Target, a T9SS C-terminal target domain-containing protein from Bacteroidota: MKQTVLLVLFTLFTLTAFGQTSFNDRLNVDFQSEKIDIKVYPNPVVDNLKVSHHDDIEKVQIFNLVGKTVKTYDYLKGRNYYVGDLPKGIYLVQFSDRKSKAIVTKRISKR

Starting design, a 77-residue minibinder with three helices: SSLVDRIEELIVGFALLLLNTPDPQLKQYFQAAVQGIQAFKEEVKRQGGDSEEAREEVKRIEEALEVWMEEMRKRQQ

Modelled complex:
Amino acid sequence: MKQTVLLVLFTLFTLTAFGQTSFNDRLNVDFQSEKIDIKVYPNPVVDNLKVSHHDDIEKVQIFNLVGKTVKTYDYLKGRNYYVGDLPKGIYLVQFSDRKSKAIVTKRISKR
Amino acid sequence: SSLVDRIEELIVGFALLLLNTPDPQLKQYFQAAVQGIQAFKEEVKRQGGDSEEAREEVKRIEEALEVWMEEMRKRQQ
């Protein structure tokens, strides 16, 4: 554990030293959300997730924080997306278009 | 917000980078970063949640995330 933390810290230190030059503006950490406003609710969620309508959505995927896909759904207007079987925690919900291109990714909290 | 909450936001930020980069070498790097920051969060929680050393490390990780978010934005243009 301590060595794993030290290895990550050394890697992040290299990035920090490289990136300490000339950055005056802070960036939004959710860089895709500034383009598309898709709402996912309720958040926190217990059993069923709903998605606001957007014309380009074809697929809804849910990932855990290490990038593993835990759910995949075809998008349908007004559909409930069952997540009640997922462990409690934070998940990322990614919306993709017809060509499987990610439109936006949203954070949810599962209770 | 608590220091643990700030660390969770960093995990989410690097997970977003992981999902949205096509470069497999960067994916491996971001995946390792997520795992390491998760371990750091657990260590901070075990130590009672707040120390000057932990606050400084969180600030370094926040700066690194900003750098990578900017780099990924440039690559998408």

The site centres on a hydrophobic strand surface of the target, including Phe63, Leu92 and Thr105, flanked by Arg107 and a loop bearing Leu65 and Val66. Binder helix 1 lies across this surface, and helix 2 reaches the loop. Helices 2 and 3 also meet the target's hydrophobic N-terminal segment, and helix 3 touches its Arg26 and Phe31. All structures and changes in binding described here are predicted, not measured. Every mutation is made in the binder and judged against the template, the best design so far.

## Step 1: Positions 66 and 73

Glu66Leu + Arg73Tyr, both in helix 3, leaves the modelled interface about the same. Leu66 gives up the glutamate's salt bridge to target Arg26 and rests against target Phe23, while position 73 has no lasting partner before or after. The binder shifts, and new hydrophobic contacts with target Leu7 and Phe10 may offset the lost charge pair. The starting design remains the template.

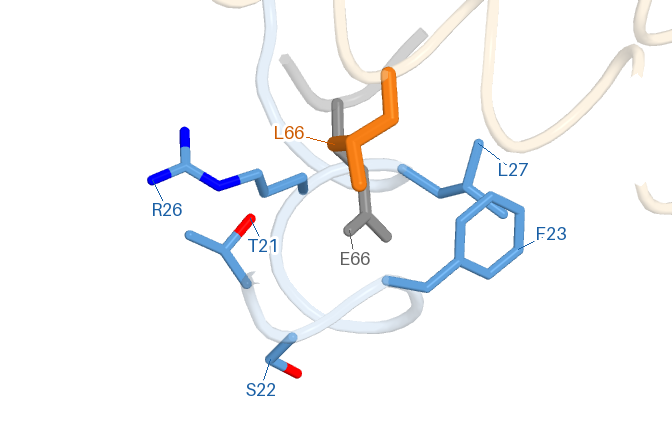
Glu66Leu near target Phe23 and Arg26, with the old side chain in gray, the new one in orange and the target's residues in blue. Here and below, any dashes link polar atoms that lie close in one sampled model; a bond that most other predictions lack is treated as absent in the text.

## Step 2: Positions 31 and 66

With Gln31Asn + Glu66Arg, the modelled interface deteriorates, and the pair is dropped. The variant cannot be placed reliably, so only the old contacts offer clues. Asparagine may be too short to keep Gln31's hydrogen bond to the backbone of target Val66, and Arg66 would face a like charge in target Arg26. Either could be responsible.

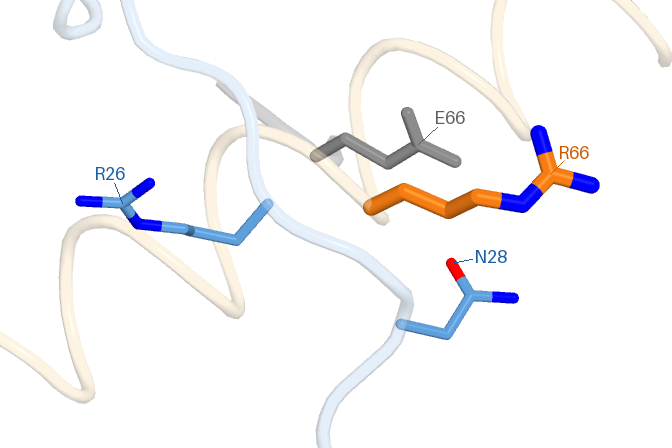
Glu66Arg beside target Arg26 and Asn28.

## Step 3: Position 67

Val67Arg makes little difference to the modelled interface and is not kept. In helix 3, the valine only grazes target Gly19; after the binder shifts, the arginine brushes target Leu15 and Gln20. Such a peripheral position probably leaves room for a long, charged side chain.

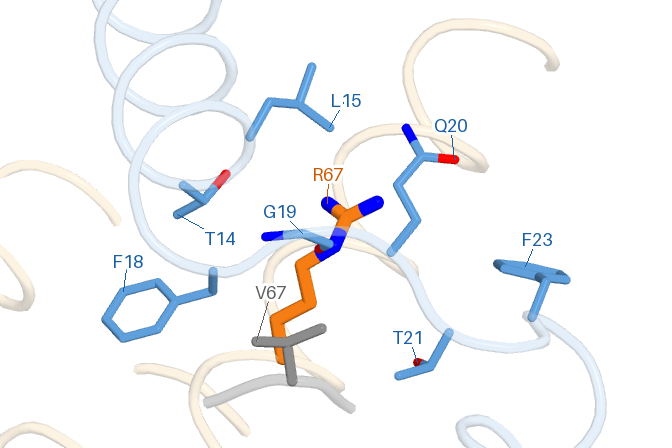
Val67Arg with target Leu15, Gly19 and Gln20.

## Step 4: Position 68

The modelled interface deteriorates with Trp68Gln, so the template stands. Trp68 extends from helix 3 onto target Leu15, whereas the variant has no dependable binding arrangement. A smaller, polar amide is presumably a poor substitute for the broad indole ring against a leucine.

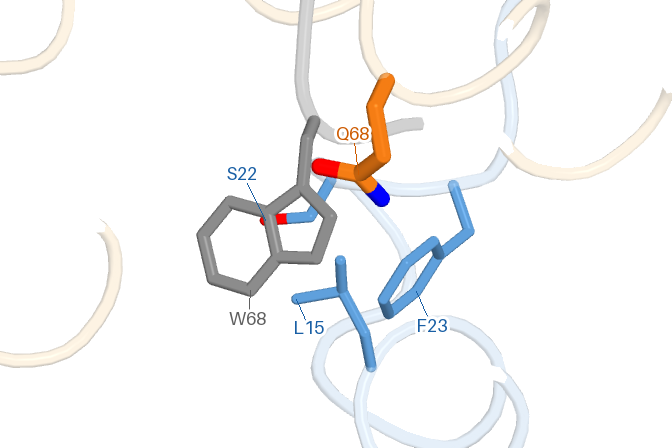
Trp68Gln near target Leu15, Ser22 and Phe23.

## Step 5: Position 31

Gln31Arg improves the modelled interface and enters the template. From helix 2, both side chains form a hydrogen bond to the backbone of target Val66, so the contacts alone do not explain the gain. Arginine's longer reach and charged donor group may serve that bond better.

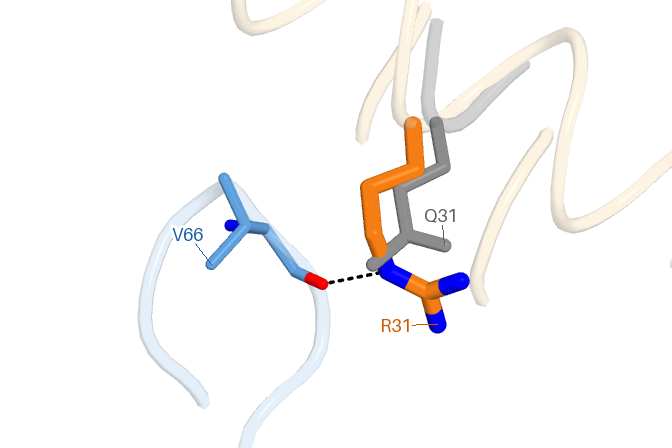
Gln31Arg next to target Val66.

## Step 6: Positions 18 and 36

On introducing Leu18Lys + Gly36Ser, the modelled interface deteriorates sharply, and both are discarded. In the template, Leu18 of helix 1 covers target Val66 and Gly67, while Gly36 of helix 2 skims target Val5 and Val8. The variant's placement is uncertain. A charge against the nonpolar loop is a plausible cause, although serine's added bulk cannot be excluded.

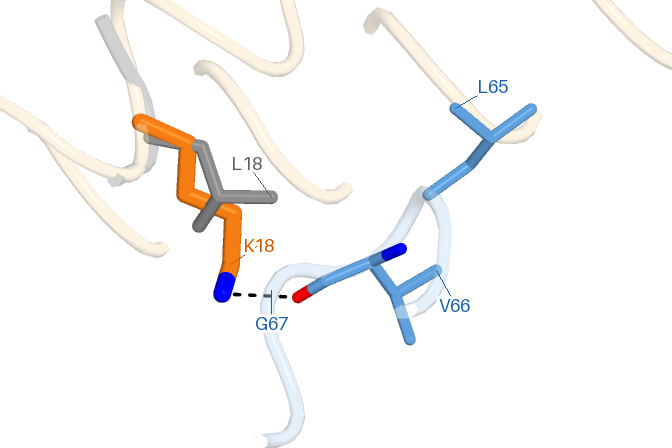
Leu18Lys with target Leu65, Val66 and Gly67.

## Step 7: Positions 19 and 66

Leu19Tyr + Glu66Tyr causes a large deterioration of the modelled interface and is not adopted. Leu19 sits against target Phe63 and Leu92, whereas Glu66 now makes only glancing contact with target Phe23 and Arg26. No trustworthy complex emerges for the variant. Crowding by a ring at position 19 seems the likelier problem, but the mutations are not tested separately.

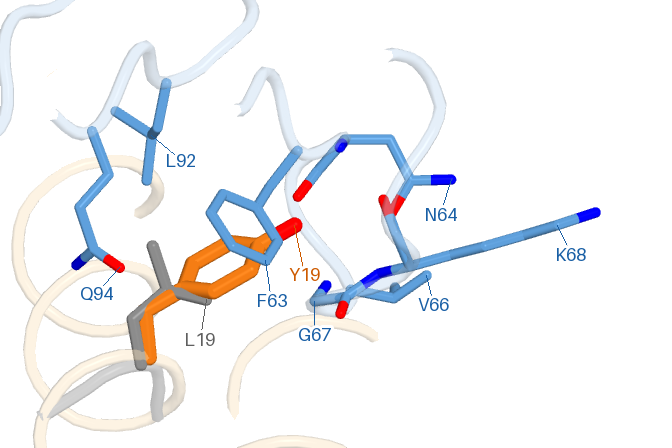
Leu19Tyr, laid onto the earlier design's pose, near target Phe63, Leu92 and Gln94.

## Step 8: Positions 15 and 59

With Ala15Ser + Lys59Ile, the modelled interface improves, and both join Arg31 in the template. Ser15, in helix 1, preserves alanine's contact with target Leu65 and adds a hydrogen bond to its backbone. Position 59, in helix 3, has no consistent target contact in either form. A small hydroxyl satisfying a loop's backbone is an attractive explanation, but the binder also shifts, and the credit belongs to the pair.

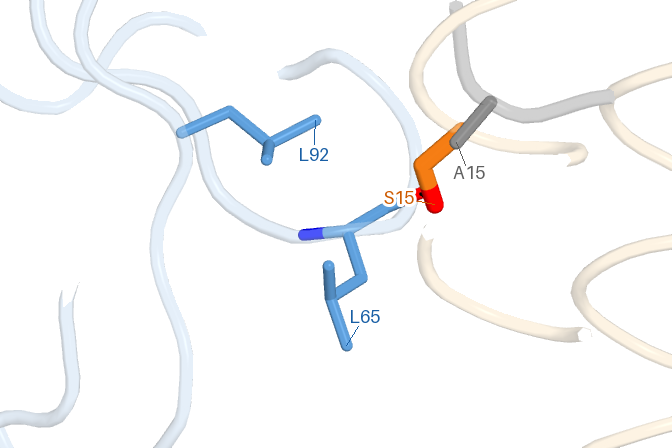
Ala15Ser beside target Leu65 and Leu92.

## Step 9: Position 16

The modelled interface deteriorates markedly with Leu16Tyr, which is rejected. Leu16, in helix 1, nestles among target Phe31, Leu92 and Thr105. Tyrosine retains Phe31 and Thr105 but loses Leu92 as the binder shifts, and a new contact between binder Glu8 and target Ile90 does not compensate. Either the ring or its hydroxyl might fit poorly.

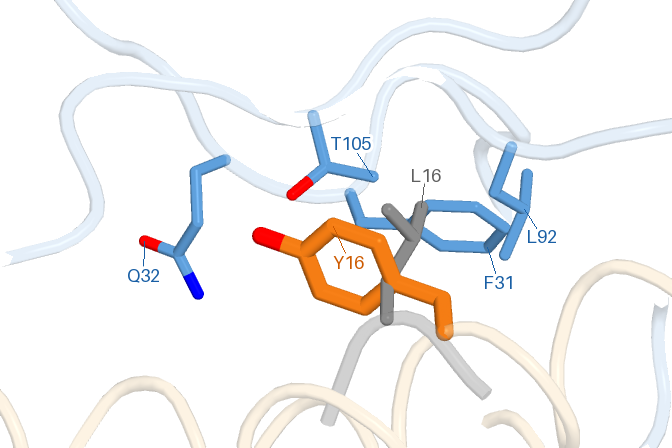
Leu16Tyr among target Phe31, Leu92 and Thr105.

## Step 10: Position 16

Leu16Phe also makes the modelled interface deteriorate greatly, and leucine stays. Contact with target Leu92 again disappears, although binder Asn20 gains a hydrogen bond to target Gln94 in the shifted complex. Because phenylalanine lacks the hydroxyl, the shared difficulty is probably the large, flat ring in a space suited to a branched aliphatic chain.

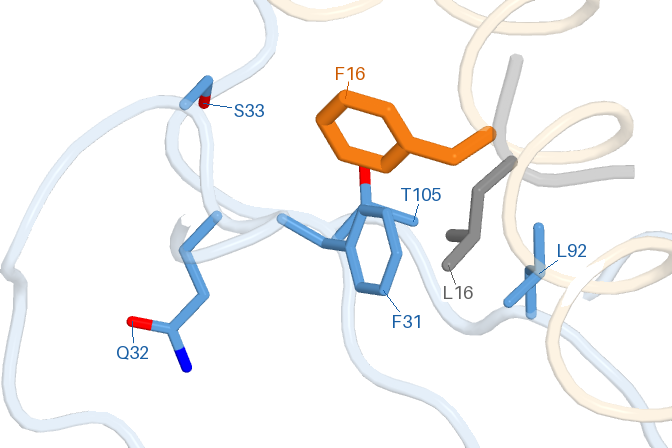
Leu16Phe among target Phe31, Leu92 and Thr105.

## Step 11: Position 37

After Ile37Leu, the modelled interface is essentially level with the template, which is retained. This helix 2 position moves from target Phe10 to Thr4 and Val8. As the binder shifts, it gains hydrophobic contacts with target Val8 and Leu15, but its Leu16 leaves target Phe31 and its Glu66 no longer rests against target Arg26. Gains and losses appear to balance.

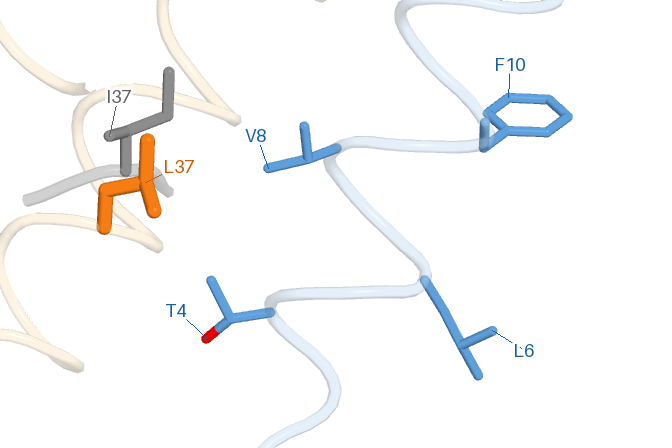
Ile37Leu near target Thr4, Val8 and Phe10.

## Step 12: Positions 15 and 16

With Ser15Ala + Leu16Tyr, the modelled interface deteriorates steeply, and neither is kept. Ala15 still touches target Leu65 but loses the hydrogen bond to its backbone, and Tyr16 again misses target Leu92. Since Leu16Tyr alone produces a large loss, this step cannot establish what Ser15 is worth.

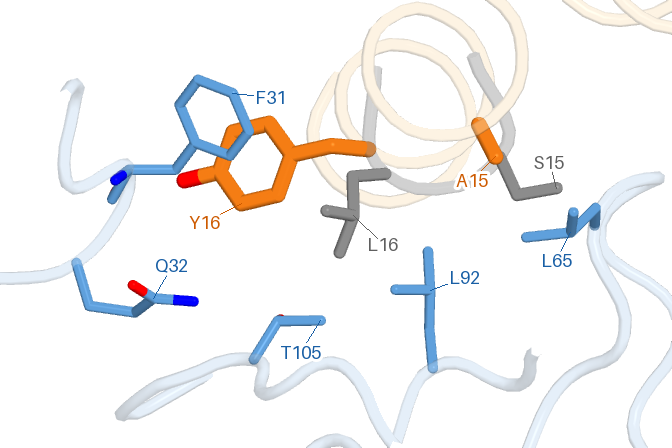
Ser15Ala + Leu16Tyr with target Phe31, Leu65, Leu92 and Thr105.

## Step 13: Position 61

Ile61Phe neither improves nor worsens the modelled interface appreciably, so isoleucine remains. This helix 3 side chain exchanges target Phe10 for Val8. As at position 37, one nonpolar contact with the target's N-terminal segment seems about as useful as another.

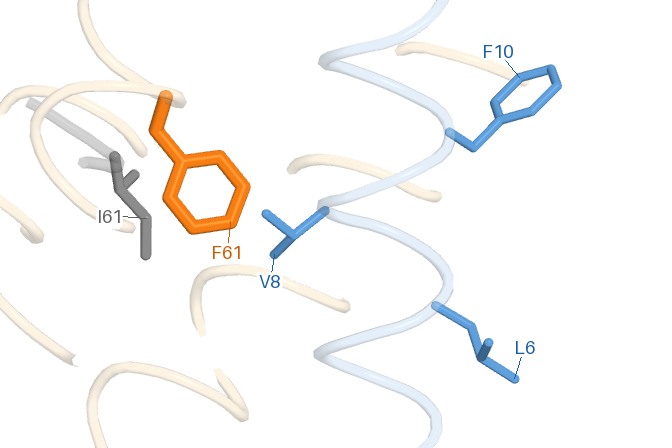
Ile61Phe near target Leu6, Val8 and Phe10.

## Step 14: Positions 12 and 34

Val12Glu + Val34Leu brings a severe deterioration of the modelled interface and is set aside. In the template, Val12 lies against target Ile90 and Arg107, and Val34 against target Leu65; the variant cannot be positioned with confidence. Although glutamate could in principle pair with the arginine, burying its charge beside an isoleucine may be costly. The larger Leu34 could also crowd the target loop.

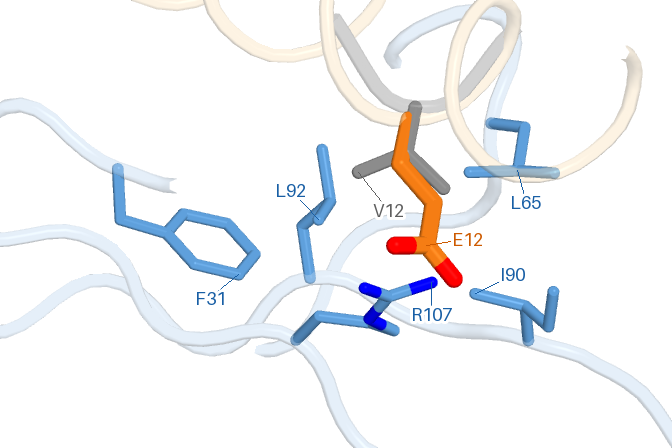
Val12Glu, laid onto the earlier design's pose, near target Ile90, Leu92 and Arg107.

## Step 15: Positions 19 and 58

The modelled interface improves with Leu19Val + Val58Ala, and both pass into the template. Val19 still meets target Phe63 and Leu92, while position 58, in helix 3, has no steady partner before or after. The binder shifts: its Glu8 reaches target Ile90, its Leu18 reaches target Gly67, and its Asn20 forms a hydrogen bond to target Gln94. Meanwhile, binder Leu16 loses target Phe31 and binder Glu66 loses target Arg26. A shorter side chain at 19 may let helix 1 settle more favorably, though Ala58 could contribute.

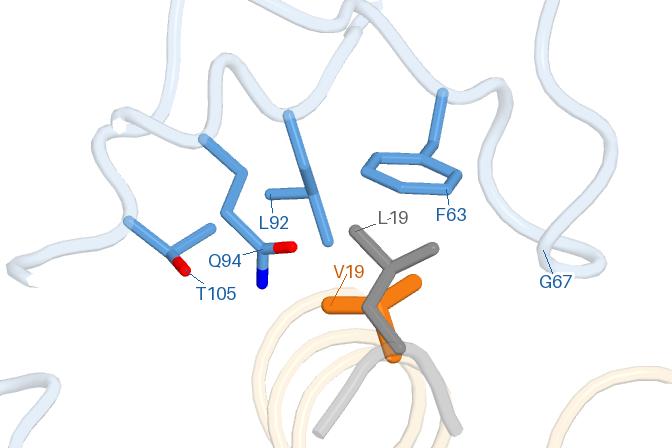
Leu19Val with target Phe63, Leu92 and Gln94.

## Step 16: Positions 18 and 72

Under Leu18Tyr + Met72Gln, the modelled interface deteriorates heavily, and the template is unchanged. The binder adopts a different orientation. Position 18 leaves target Val66 and Gly67 for target Val29 and Phe31, forming hydrogen bonds to the backbone of target Asp30 and Gln32. In helix 3, Gln72 loses methionine's contact with target Phe31. The new bonds apparently cannot replace the original hydrophobic fit, whichever mutation disrupts it.

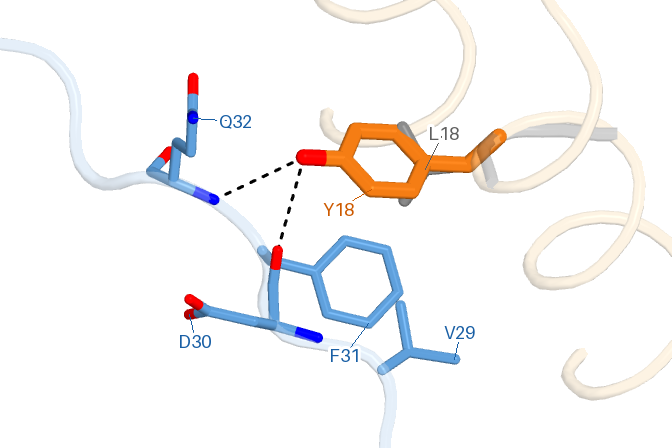
Leu18Tyr, with the old binder laid onto the new pose, beside target Val29, Asp30, Phe31 and Gln32.

## Step 17: Positions 25 and 63

Gln25Asp + Glu63Leu makes the modelled interface deteriorate sharply and is not carried forward. Position 25, in helix 2, has no stable target contact in either form, and position 63, in helix 3, loses only a faint touch on target Phe13. The shifted binder even brings its Leu10 and Glu62 against target Phe23. These contacts do not explain so large a loss.

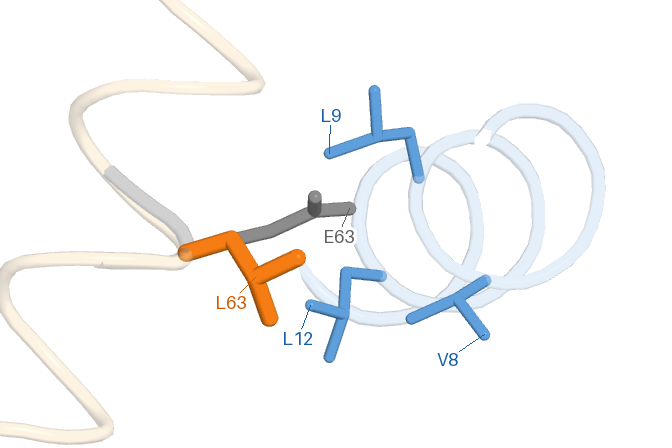
Glu63Leu, with the old binder laid onto the new pose, near target Val8, Leu9 and Leu12.

## What the target wants

The best design comes from step 15 and carries Ala15Ser + Leu19Val + Gln31Arg + Val58Ala + Lys59Ile. Its interface is confidently modelled, and its predicted binding is far better than that of the starting design.

Final sequence: SSLVDRIEELIVGFSLLLVNTPDPQLKQYFRAAVQGIQAFKEEVKRQGGDSEEAREEAIRIEEALEVWMEEMRKRQQ

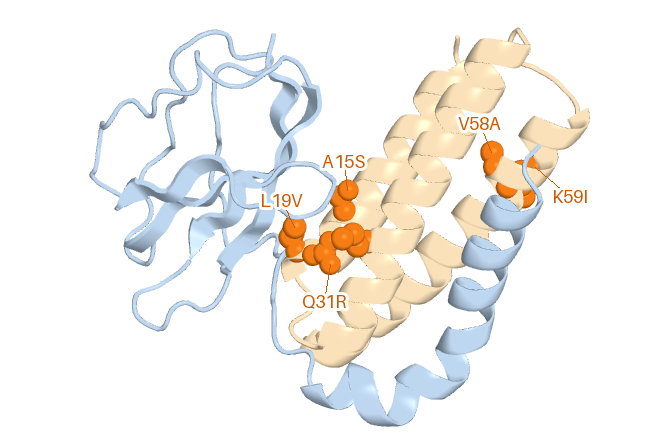
The whole final complex, with the target in pale blue, the binder in pale orange and the side chains that differ from the start as orange spheres.

The predictions favor an aliphatic face on binder helix 1: Val12 against target Ile90 and Arg107, Leu16 against target Leu92 and Thr105, Val19 against target Phe63 and Leu92, and Ile11 and Leu18 along the target loop from Leu65 to Gly67. Around this core they favor polar groups with definite partners. Binder Ser15 and Arg31 bond to the loop's backbone, binder Asn20 bonds to target Gln94 and Thr105, and binder Glu9 pairs with target Arg107. Of the retained mutations, only Gln31Arg is shown to help by itself.

On helix 3, the predictions prefer tryptophan to glutamine at position 68, which ends up against target Thr16, and they place binder Met69 and Met72 against target Phe31. Binder positions 37, 61 and 67 tolerate the substitutions tried, without gain.

The clearest thing to avoid is an aromatic ring at binder position 16. Charge at 12 or 18 and tyrosine at 18 or 19 also appear unfavorable for predicted binding, although that evidence comes only from paired mutations.